# Nanobody changes against a DUF3024 protein

The target was the DUF3024 domain-containing protein from Larkinella punicea.

Target sequence: MPMDILTTVDIIEIMENYIEKVRPPENIRKQLDLSYRIEDQSVILTEIRPIWNNPSESAEYSYAKATFIKSKNVWKIFWLRANLKWYSYEPMPEVSTLKEFLEIIDEDDYHCFKG

Starting nanobody, numbered sequentially along the chain: QVQLVESGGGLVQAGGSLRLSCAVSGRTFSYLAIGWFRQAPGKEREFVAGINGSGSSTYVADSAKGRFTISRDNAKNSVYLQMDSLKPEDTALYYCAAIYTSSAYIIRSPSQYNYWGQGTQVTVSS

This is the structural model for those sequences.
Amino acid sequence: MPMDILTTVDIIEIMENYIEKVRPPENIRKQLDLSYRIEDQSVILTEIRPIWNNPSESAEYSYAKATFIKSKNVWKIFWLRANLKWYSYEPMPEVSTLKEFLEIIDEDDYHCFKG
Amino acid sequence: QVQLVESGGGLVQAGGSLRLSCAVSGRTFSYLAIGWFRQAPGKEREFVAGINGSGSSTYVADSAKGRFTISRDNAKNSVYLQMDSLKPEDTALYYCAAIYTSSAYIIRSPSQYNYWGQGTQVTVSS
């Protein structure tokens, strides 16, 4: 079920500002960039890389997800393992705000999101 | 453009050791994950070991687990494969490969790696 439009606008502003802060240097962005997508109640962080068999095309690879739980007014945090399945982020499974989620991604204390 | 040059291959008796080096050109080495692959004649290229850009995570294939160790030295723009307890089955052409990624997990598929070295031959005699 999609989020309402006013909430979505706020999320987009937060995520656009975040991505601009953390994206790789411009000189490697054709080979590695960062982005996000909003899917139902989730915000998903992705990296963008060219595909090997057609370098003019790119693919997105997810690495972190926050899912909003309306009944609790919290964001659940997930990470992606090598089997490409989402797992709860056990050190801090929930946060109150999307910005707190992004702080956890930046700190990456347990090397779950980036390497 | 990223260029990779392997060195350290050669002929060694079974039970011996070799240290392979992968020298990587460029100023963006910390954004490159590095994998070692090998290919014996008539076989497909197989993953041997990998290390992510930060060096926080490594993975070694089951066939080499406990015998091979991968490491990186960002000051020297180099990745190393220490190969101990070598067996004749380890005989192959060894390649290092690179991909720009910030992935925490180790990418093991050769089809995802964009940059490849020319290879260095490892021959293990019985």
């Amino acid at each position: 079920m999609p989020m309402d439009i006013l909430t979505t606008v706020d999320i987009i502003e937060i995520m656009e500002n975040y991505i601009e802060k953390v994206r790789p240097p411009e000189n490697i962005r054709k080979q590695l960039d960062l982005s996000y997508r909003i899917e139902d109640q989730s915000v998903i962080l992705t990296e963008i890389r060219p595909i090997w068999n057609n370098p003019s095309e790119s693919a997105e690879y997810s690495y972190a997800k926050a899912t909003f739980i309306k009944s609790k007014n919290v964001w659940k945090i997930f990470w992606l393992r090598a089997n490409l399945k989402w797992y709860s982020y056990e050190p801090m499974p929930e946060v109150s705000t999307l910005k707190e989620f992004l702080e956890i991604i930046d700190e990456d204390d347990y090397h779950c999101f980036k390497g | 453009q990223v260029q990779l040059v392997e060195s350290g291959g050669g002929l060694v008796q079974a039970g011996g050791s070799l240290r392979l080096s992968c020298a990587v050109s460029g100023r963006t080495f910390s954004y490159l994950a590095i994998g070692w692959f090998r290919q014996a004649p008539g076989k497909e290229r197989e993953f041997v070991a990998g290390i992510n850009g930060s060096g926080s995570s490594t993975y070694v294939a089951d066939s080499a687990k406990g015998r091979f160790t991968i490491s990186r030295d960002n000051a020297k723009n180099s990745v190393y494969l220490q190969m101990d307890s070598l067996k004749p089955e380890d005989t192959a052409l060894y390649y290092c490969a690179a991909i720009y990624t910030s992935s925490a997990y180790i990418i093991r598929s050769p089809s995802q790696y964009n940059y490849w070295g020319q290879g260095t031959q490892v021959t293990v005699s019985s």

All structures and binding effects described here were computed, and none was measured.

## CDR2 and CDR3 at the target's C-terminus

Step 1 made the change N52R in CDR2, where binder Asn52 rested against Gly115, the target's last residue. Predicted affinity fell sharply, and the starting design was kept. The variant had no reliable placement on the target, so the cause was uncertain, though arginine may have been too long for this spot.

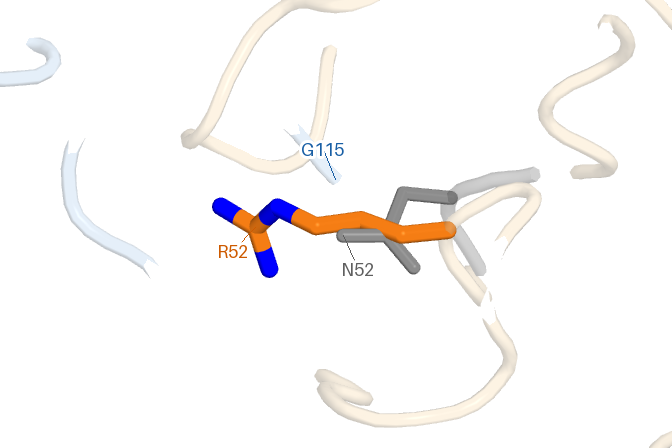
N52R beside target Gly115, with the old side chain in gray, the new one in orange and the target in blue. In every panel, a dashed line is a polar contact in that particular model; the discussion ignores those that don't recur across predictions.

Step 2 tried S102T in CDR3. Binder Ser102 hydrogen-bonded to target Glu47 through both side chain and backbone, and made a backbone-to-backbone bond with target Gly115. Computed binding went up, and the change was carried forward. Thr102 kept those bonds and added packing against target Lys114, while binder Tyr31 and Tyr100 reached target Leu32. Threonine retains the hydroxyl and adds a methyl group, which probably filled spare room.

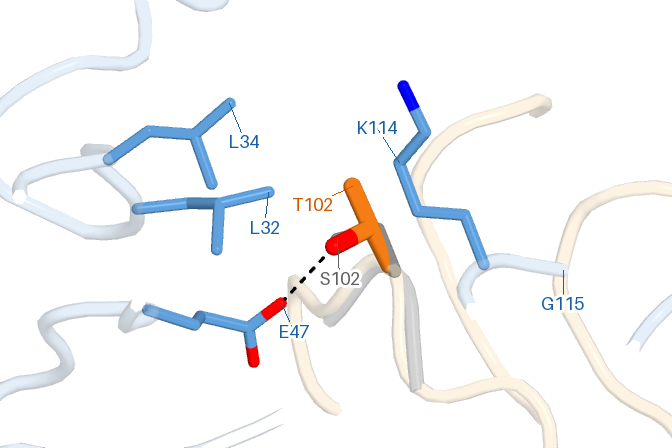
S102T among target Leu32, Leu34, Glu47, Lys114 and Gly115.

Step 3 combined I99A, Y100F and A104S. On the target, Arg49 met binder Ile99; Ile28, Gln31 and Leu32 met Tyr100; and Phe113 and Lys114 met Ala104. The variant came out far behind in the prediction and was dropped. Ala99 made no lasting contact and Phe100 lost Leu32, while Ser104 gave up Phe113 but hydrogen-bonded to the target's Cys112 backbone. Lost packing may have outweighed the new bond.

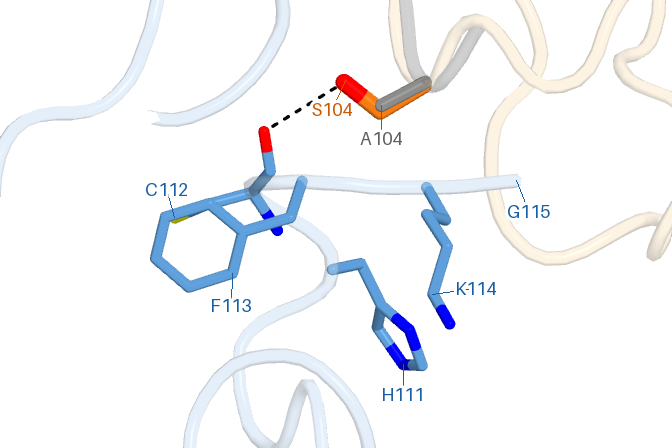
A104S beside the target stretch from His111 to Gly115.

Step 4 introduced S54T, S56M and I99F, whose old side chains touched target Gly115, His111 and Arg49, respectively. The set was predicted to weaken binding greatly and was not kept. Each larger residue held the same partner, but binder Thr101 lost its hydrogen bond to Arg49. The phenyl ring may have disturbed that arginine, although its effect was not isolated.

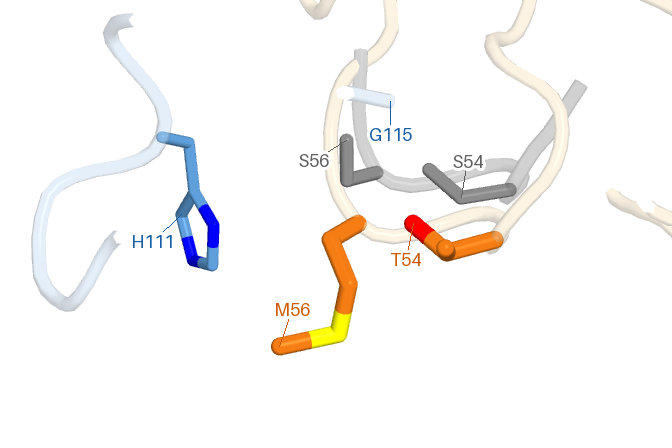
S54T and S56M with target His111 and Gly115.

## The flanks near target Trp52 and Ala82

Step 5 paired Q112R with Y113S. Binder Gln112 hydrogen-bonded to target Arg49, and binder Tyr113 only grazed target Trp52. The predicted effect was strongly negative, and the pair was set aside. No dependable complex emerged. An arginine facing Arg49 could have been repelled, or removing the tyrosine could have loosened the base of CDR3.

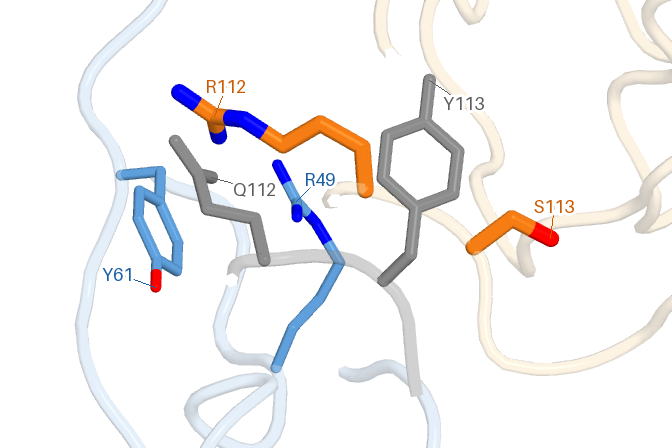
Q112R and Y113S with target Arg49 and Tyr61.

Step 6 made Y31V, N52Y and Y105T. Binder Tyr31 lay across target Pro24, Pro25, Ile28 and Leu32, Asn52 touched target Gly115, and Tyr105 leaned on target Arg81, Ala82 and Leu84. Computed binding went down steeply, leaving the step 2 design in place. The binding geometry was uncertain. Removing broad rings at some sites while inserting one beside Gly115 plausibly spoiled the fit.

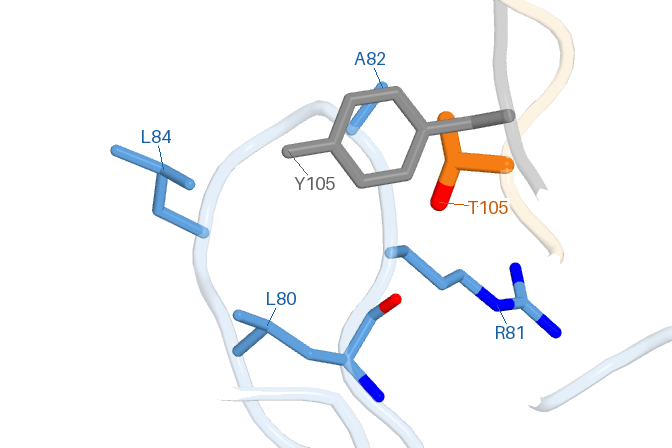
Y105T near target Leu80, Arg81, Ala82 and Leu84.

Step 7 brought together S54N, A104R and S111K. Binder Ser54 touched target Gly115, Ala104 sat against target Phe113 and Lys114, and Ser111 only brushed target Trp52. Predicted affinity rose, making this the best design so far.

Asn54 stayed on Gly115, and Lys111 settled against Trp52. Arg104 packed along target His111, Cys112 and Lys114 and hydrogen-bonded to the His111 backbone. Binder Tyr105 gained bonds to the backbone of target Leu80 and Ala82, while target Arg49 lost its packing with Ile99 and its bond with Gln112. Arginine suits backbone carbonyls and lysine can lie along an aromatic ring, so either may have helped.

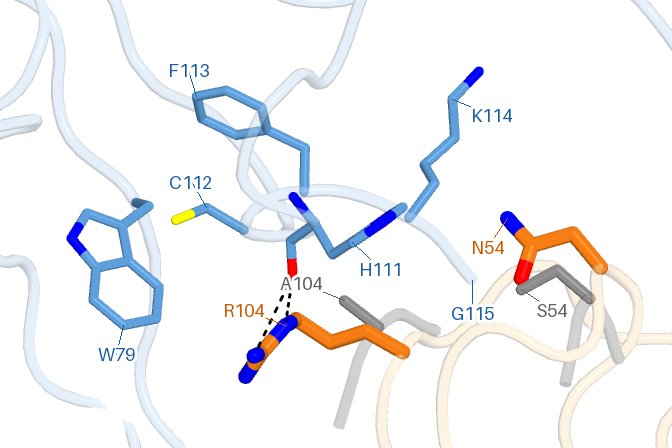
A104R and S54N with target Trp79 and His111 through Gly115.

Step 8 tried T28K, R104V and K111I. Binder Thr28 contacted target Ile28, Arg104 held the stretch around target His111, and Lys111 lay on target Trp52. In the prediction this variant came out far behind, and it was discarded. It could not be placed with confidence. Valine lacks arginine's reach and side-chain hydrogen bonding, but the other changes might also have been responsible.

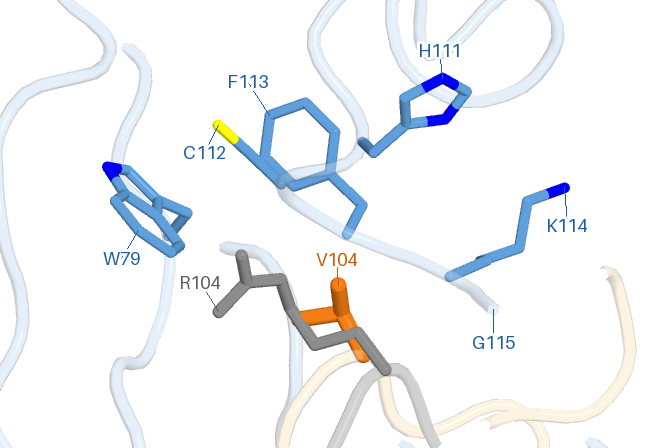
R104V with target Trp79 and His111 through Gly115.

## Around target Gly115, Arg49 and Ile28

Step 9 combined N54H, I99W and S103A. Binder Asn54 rested on target Gly115, while Ile99 had only faint contact with target Arg49, as did Ser103 with target Glu47 and Gly115. Predicted affinity fell a long way, and none of the changes was kept.

His54 and binder Gly53 formed backbone bonds with Gly115, Trp99 packed against Arg49, and Ala103 remained marginal. Binder Arg104 reached target Trp79 and moved its bond from the backbone of target His111 to that of Leu80. Binder Thr101 lost both its bond and its packing with Arg49. As in step 4, a ring at position 99 accompanied the loss of that bond, suggesting crowding.

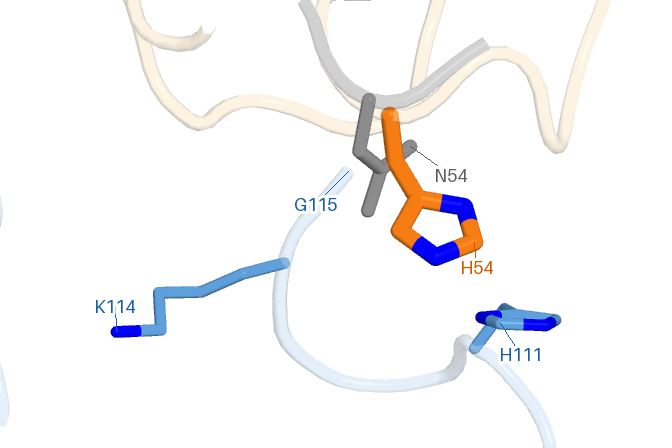
N54H near target His111, Lys114 and Gly115.

Step 10 made Y100V, Y105D and K111F. Binder Tyr100 covered target Ile28, Gln31 and Leu32, Tyr105 engaged target Leu80 through Ala82, and Lys111 met target Trp52. These changes were predicted to weaken binding severely and were dropped. No trustworthy arrangement was found. Valine and aspartate probably could not cover what the tyrosines had, and partly burying a charge is costly.

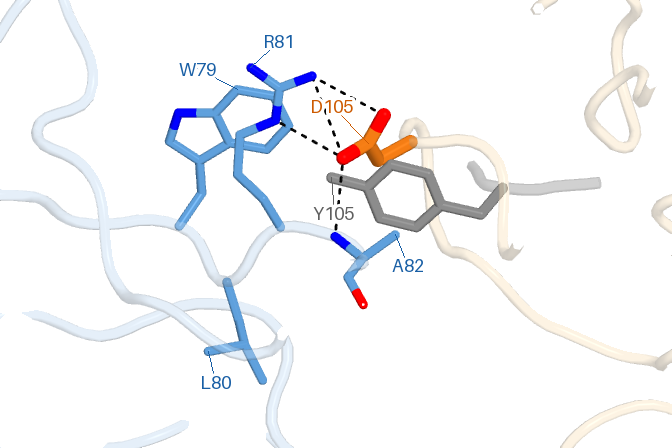
Y105D beside target Trp79, Leu80, Arg81 and Ala82.

Step 11 introduced Y31V, Y100F and K111R. Binder Tyr31 and Tyr100 shared the target patch of Pro24, Pro25, Ile28, Gln31 and Leu32, and Lys111 touched target Trp52. Computed binding went far down, so the step 7 design stood. Phe100 and Arg111 preserved their predecessors' partners, whereas Val31 held only Leu32. Uncovering the prolines and Ile28 was the likeliest cause.

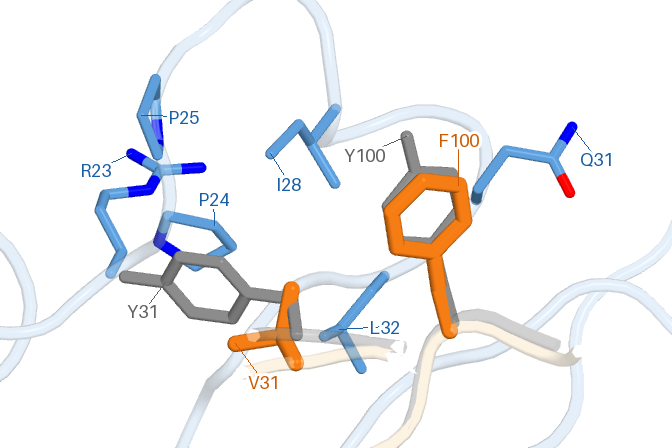
Y100F and Y31V with target Pro24, Pro25, Ile28, Gln31 and Leu32.

## CDR3 along target His111 to Gly115

Step 12 tested R104P alone. Binder Arg104 bonded to the backbone of target His111 and packed against that residue, Cys112 and Lys114. The predicted effect was negative, and arginine stayed. Pro104 touched target Cys112, Phe113 and Lys114 but could not donate a hydrogen bond. Binder Tyr105 lost its bonds to the target backbone and its contact with Arg81. New contacts from binder Arg27 to target Asn27 and from Ile99 to target Arg49 apparently did not compensate. Arg104 may therefore have both gripped the target and let its neighbour sit well.

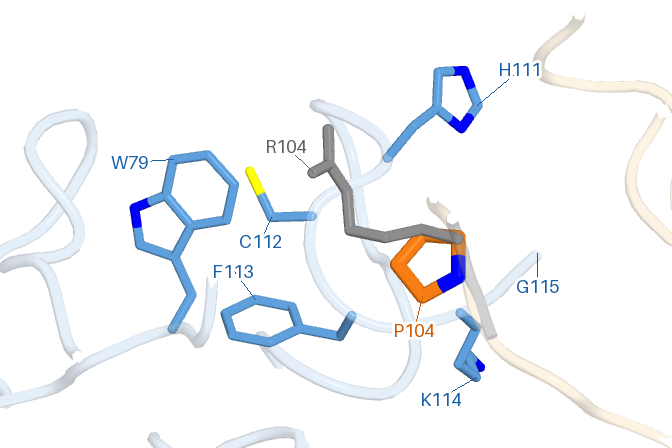
R104P with target Trp79 and His111 through Gly115.

Step 13 joined S56G to the reversions T102S and K111S. Binder Ser56 touched target His111, Thr102 engaged target Glu47, Lys114 and Gly115, and Lys111 rested on target Trp52. Predicted affinity fell steeply, and the set was rejected. The modelled complex was too uncertain to read. Every change trimmed a contacting side chain, so small packing losses may have added up.

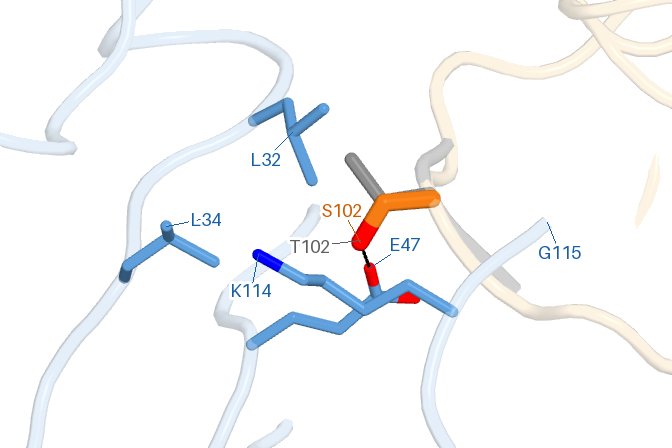
T102S among target Leu32, Leu34, Glu47, Lys114 and Gly115.

## Target Gln31 and the Glu47–Arg49 pair

Step 14 tried Y31I, N114V and Y115I. Binder Tyr31 spanned target Pro24, Pro25, Ile28 and Leu32, while binder Asn114 and Tyr115 skimmed target Gln31. The variant finished far behind in the prediction and was abandoned. Ile31 retained only Leu32, Val114 remained peripheral, and Ile115 had no stable contact. The echo of step 11 suggested that position 31 needed a ring's reach as well as hydrophobicity.

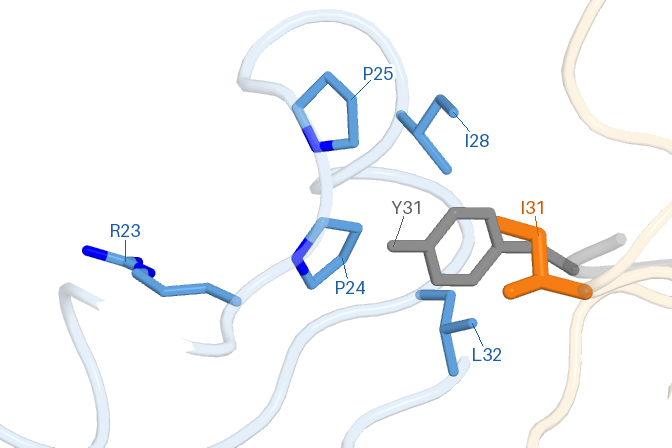
Y31I with target Arg23, Pro24, Pro25, Ile28 and Leu32.

Step 15 paired T101Q with Y105G. Binder Thr101 hydrogen-bonded to target Glu47 and Arg49, and Tyr105 lay along target Leu80 through Ala82. The predicted effect was heavily negative, and both old residues stayed. No convincing binding mode appeared. Glutamine may have overshot the charged pair, while glycine removed the tyrosine side chain entirely.

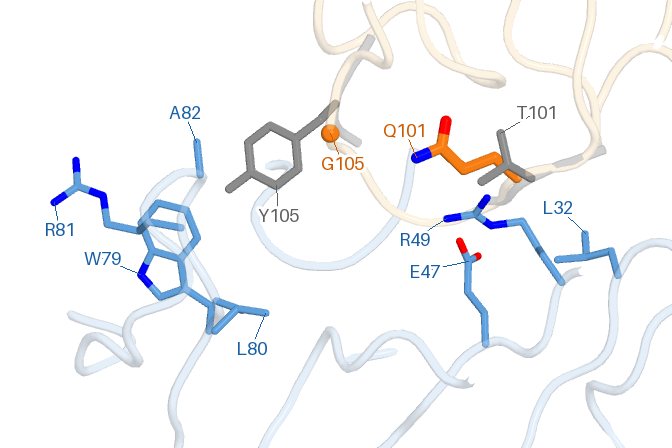
T101Q and Y105G with target Glu47, Arg49 and Trp79 through Ala82.

Step 16 made N54S, K111S and N114D. Binder Asn54 touched target Gly115, Lys111 met target Trp52, and Asn114 grazed target Gln31. Computed binding went down, so the best design so far was unchanged. Both serines kept the same partners, Ser54 added a backbone bond with Gly115, and Asp114 had no persistent contact. These contacts did not clearly explain the decline.

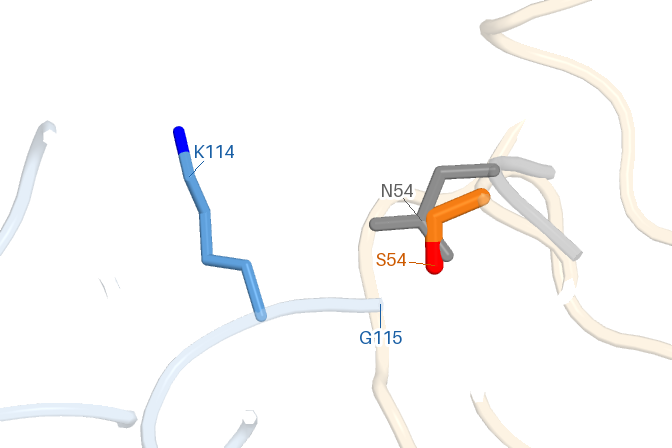
N54S beside target Lys114 and Gly115.

Step 17 combined N52S and Y115R. Binder Asn52 sat against target Gly115, and binder Tyr115 lightly touched target Gln31. The pair was predicted to strengthen binding and was carried forward. Ser52 and Arg115 made much the same contacts as before, but binder Asn114 gained a hydrogen bond to Gln31. Serine may have fitted more easily, in keeping with the setbacks involving bulky residues at position 52, or Arg115 may have repositioned its neighbour.

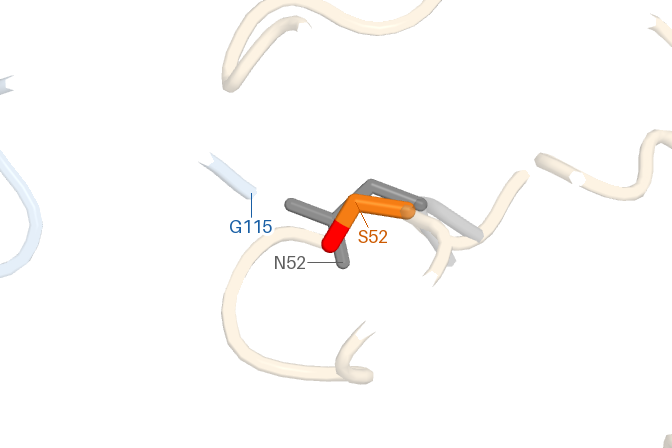
N52S beside target Gly115.

Step 18 tested T101N alone, at the binder threonine that bridged target Glu47 and Arg49 and packed against the latter. Predicted affinity fell sharply, and threonine was retained. The variant had no reliable pose. Asparagine, like the glutamine of step 15, can form hydrogen bonds, so the site probably depended on threonine's compact shape and the placement of its hydroxyl.

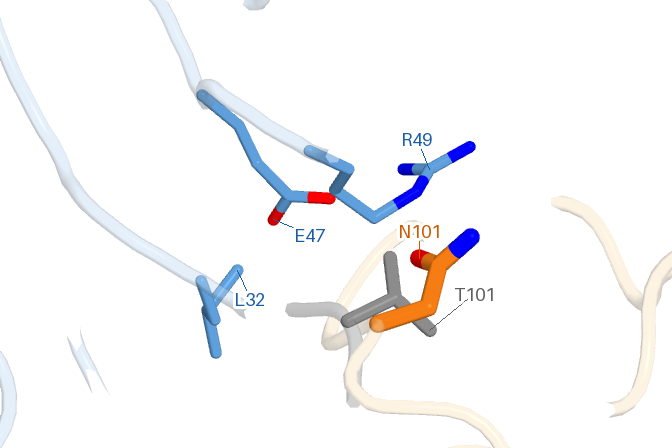
T101N, laid onto the earlier design's pose, with target Leu32, Glu47 and Arg49.

## The whole interface

The best design overall came from step 17. It carried N52S, S54N, S102T, A104R, S111K and Y115R, had a confidently modelled interface, and came out far ahead of the start in the prediction.

Final sequence: QVQLVESGGGLVQAGGSLRLSCAVSGRTFSYLAIGWFRQAPGKEREFVAGISGNGSSTYVADSAKGRFTISRDNAKNSVYLQMDSLKPEDTALYYCAAIYTTSRYIIRSPKQYNRWGQGTQVTVSS

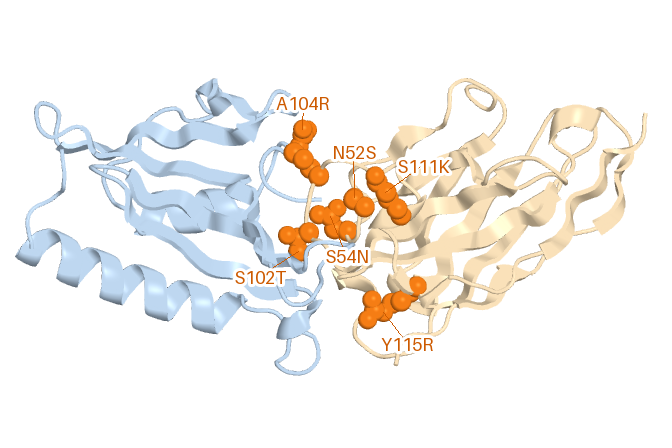
The final complex, with the target in pale blue, the binder in pale orange and side chains that differ from the start as orange spheres.

The predictions favored a binder centred on CDR3. Threonine at 101 bridged target Glu47 and Arg49, threonine at 102 linked Glu47 to the target's C-terminus, and arginine at 104 reached the backbone of target His111. Single changes supported each of these preferences.

Evidence elsewhere came mostly from combined changes. It favored tyrosines at binder positions 31 and 100 over the largely nonpolar patch around target Ile28, and another at 105 against target Leu80 through Ala82. Small polar residues at binder positions 52, 54 and 56 suited the target's C-terminal stretch, with lysine at 111 on target Trp52 and asparagine at 114 bonding to target Gln31.

The predictions disfavored designs with bulk at binder position 52, rings at 99, smaller residues in place of the contacting tyrosines, amides at 101 or proline at 104. Added contacts did not rescue variants that broke the bond between binder Thr101 and target Arg49.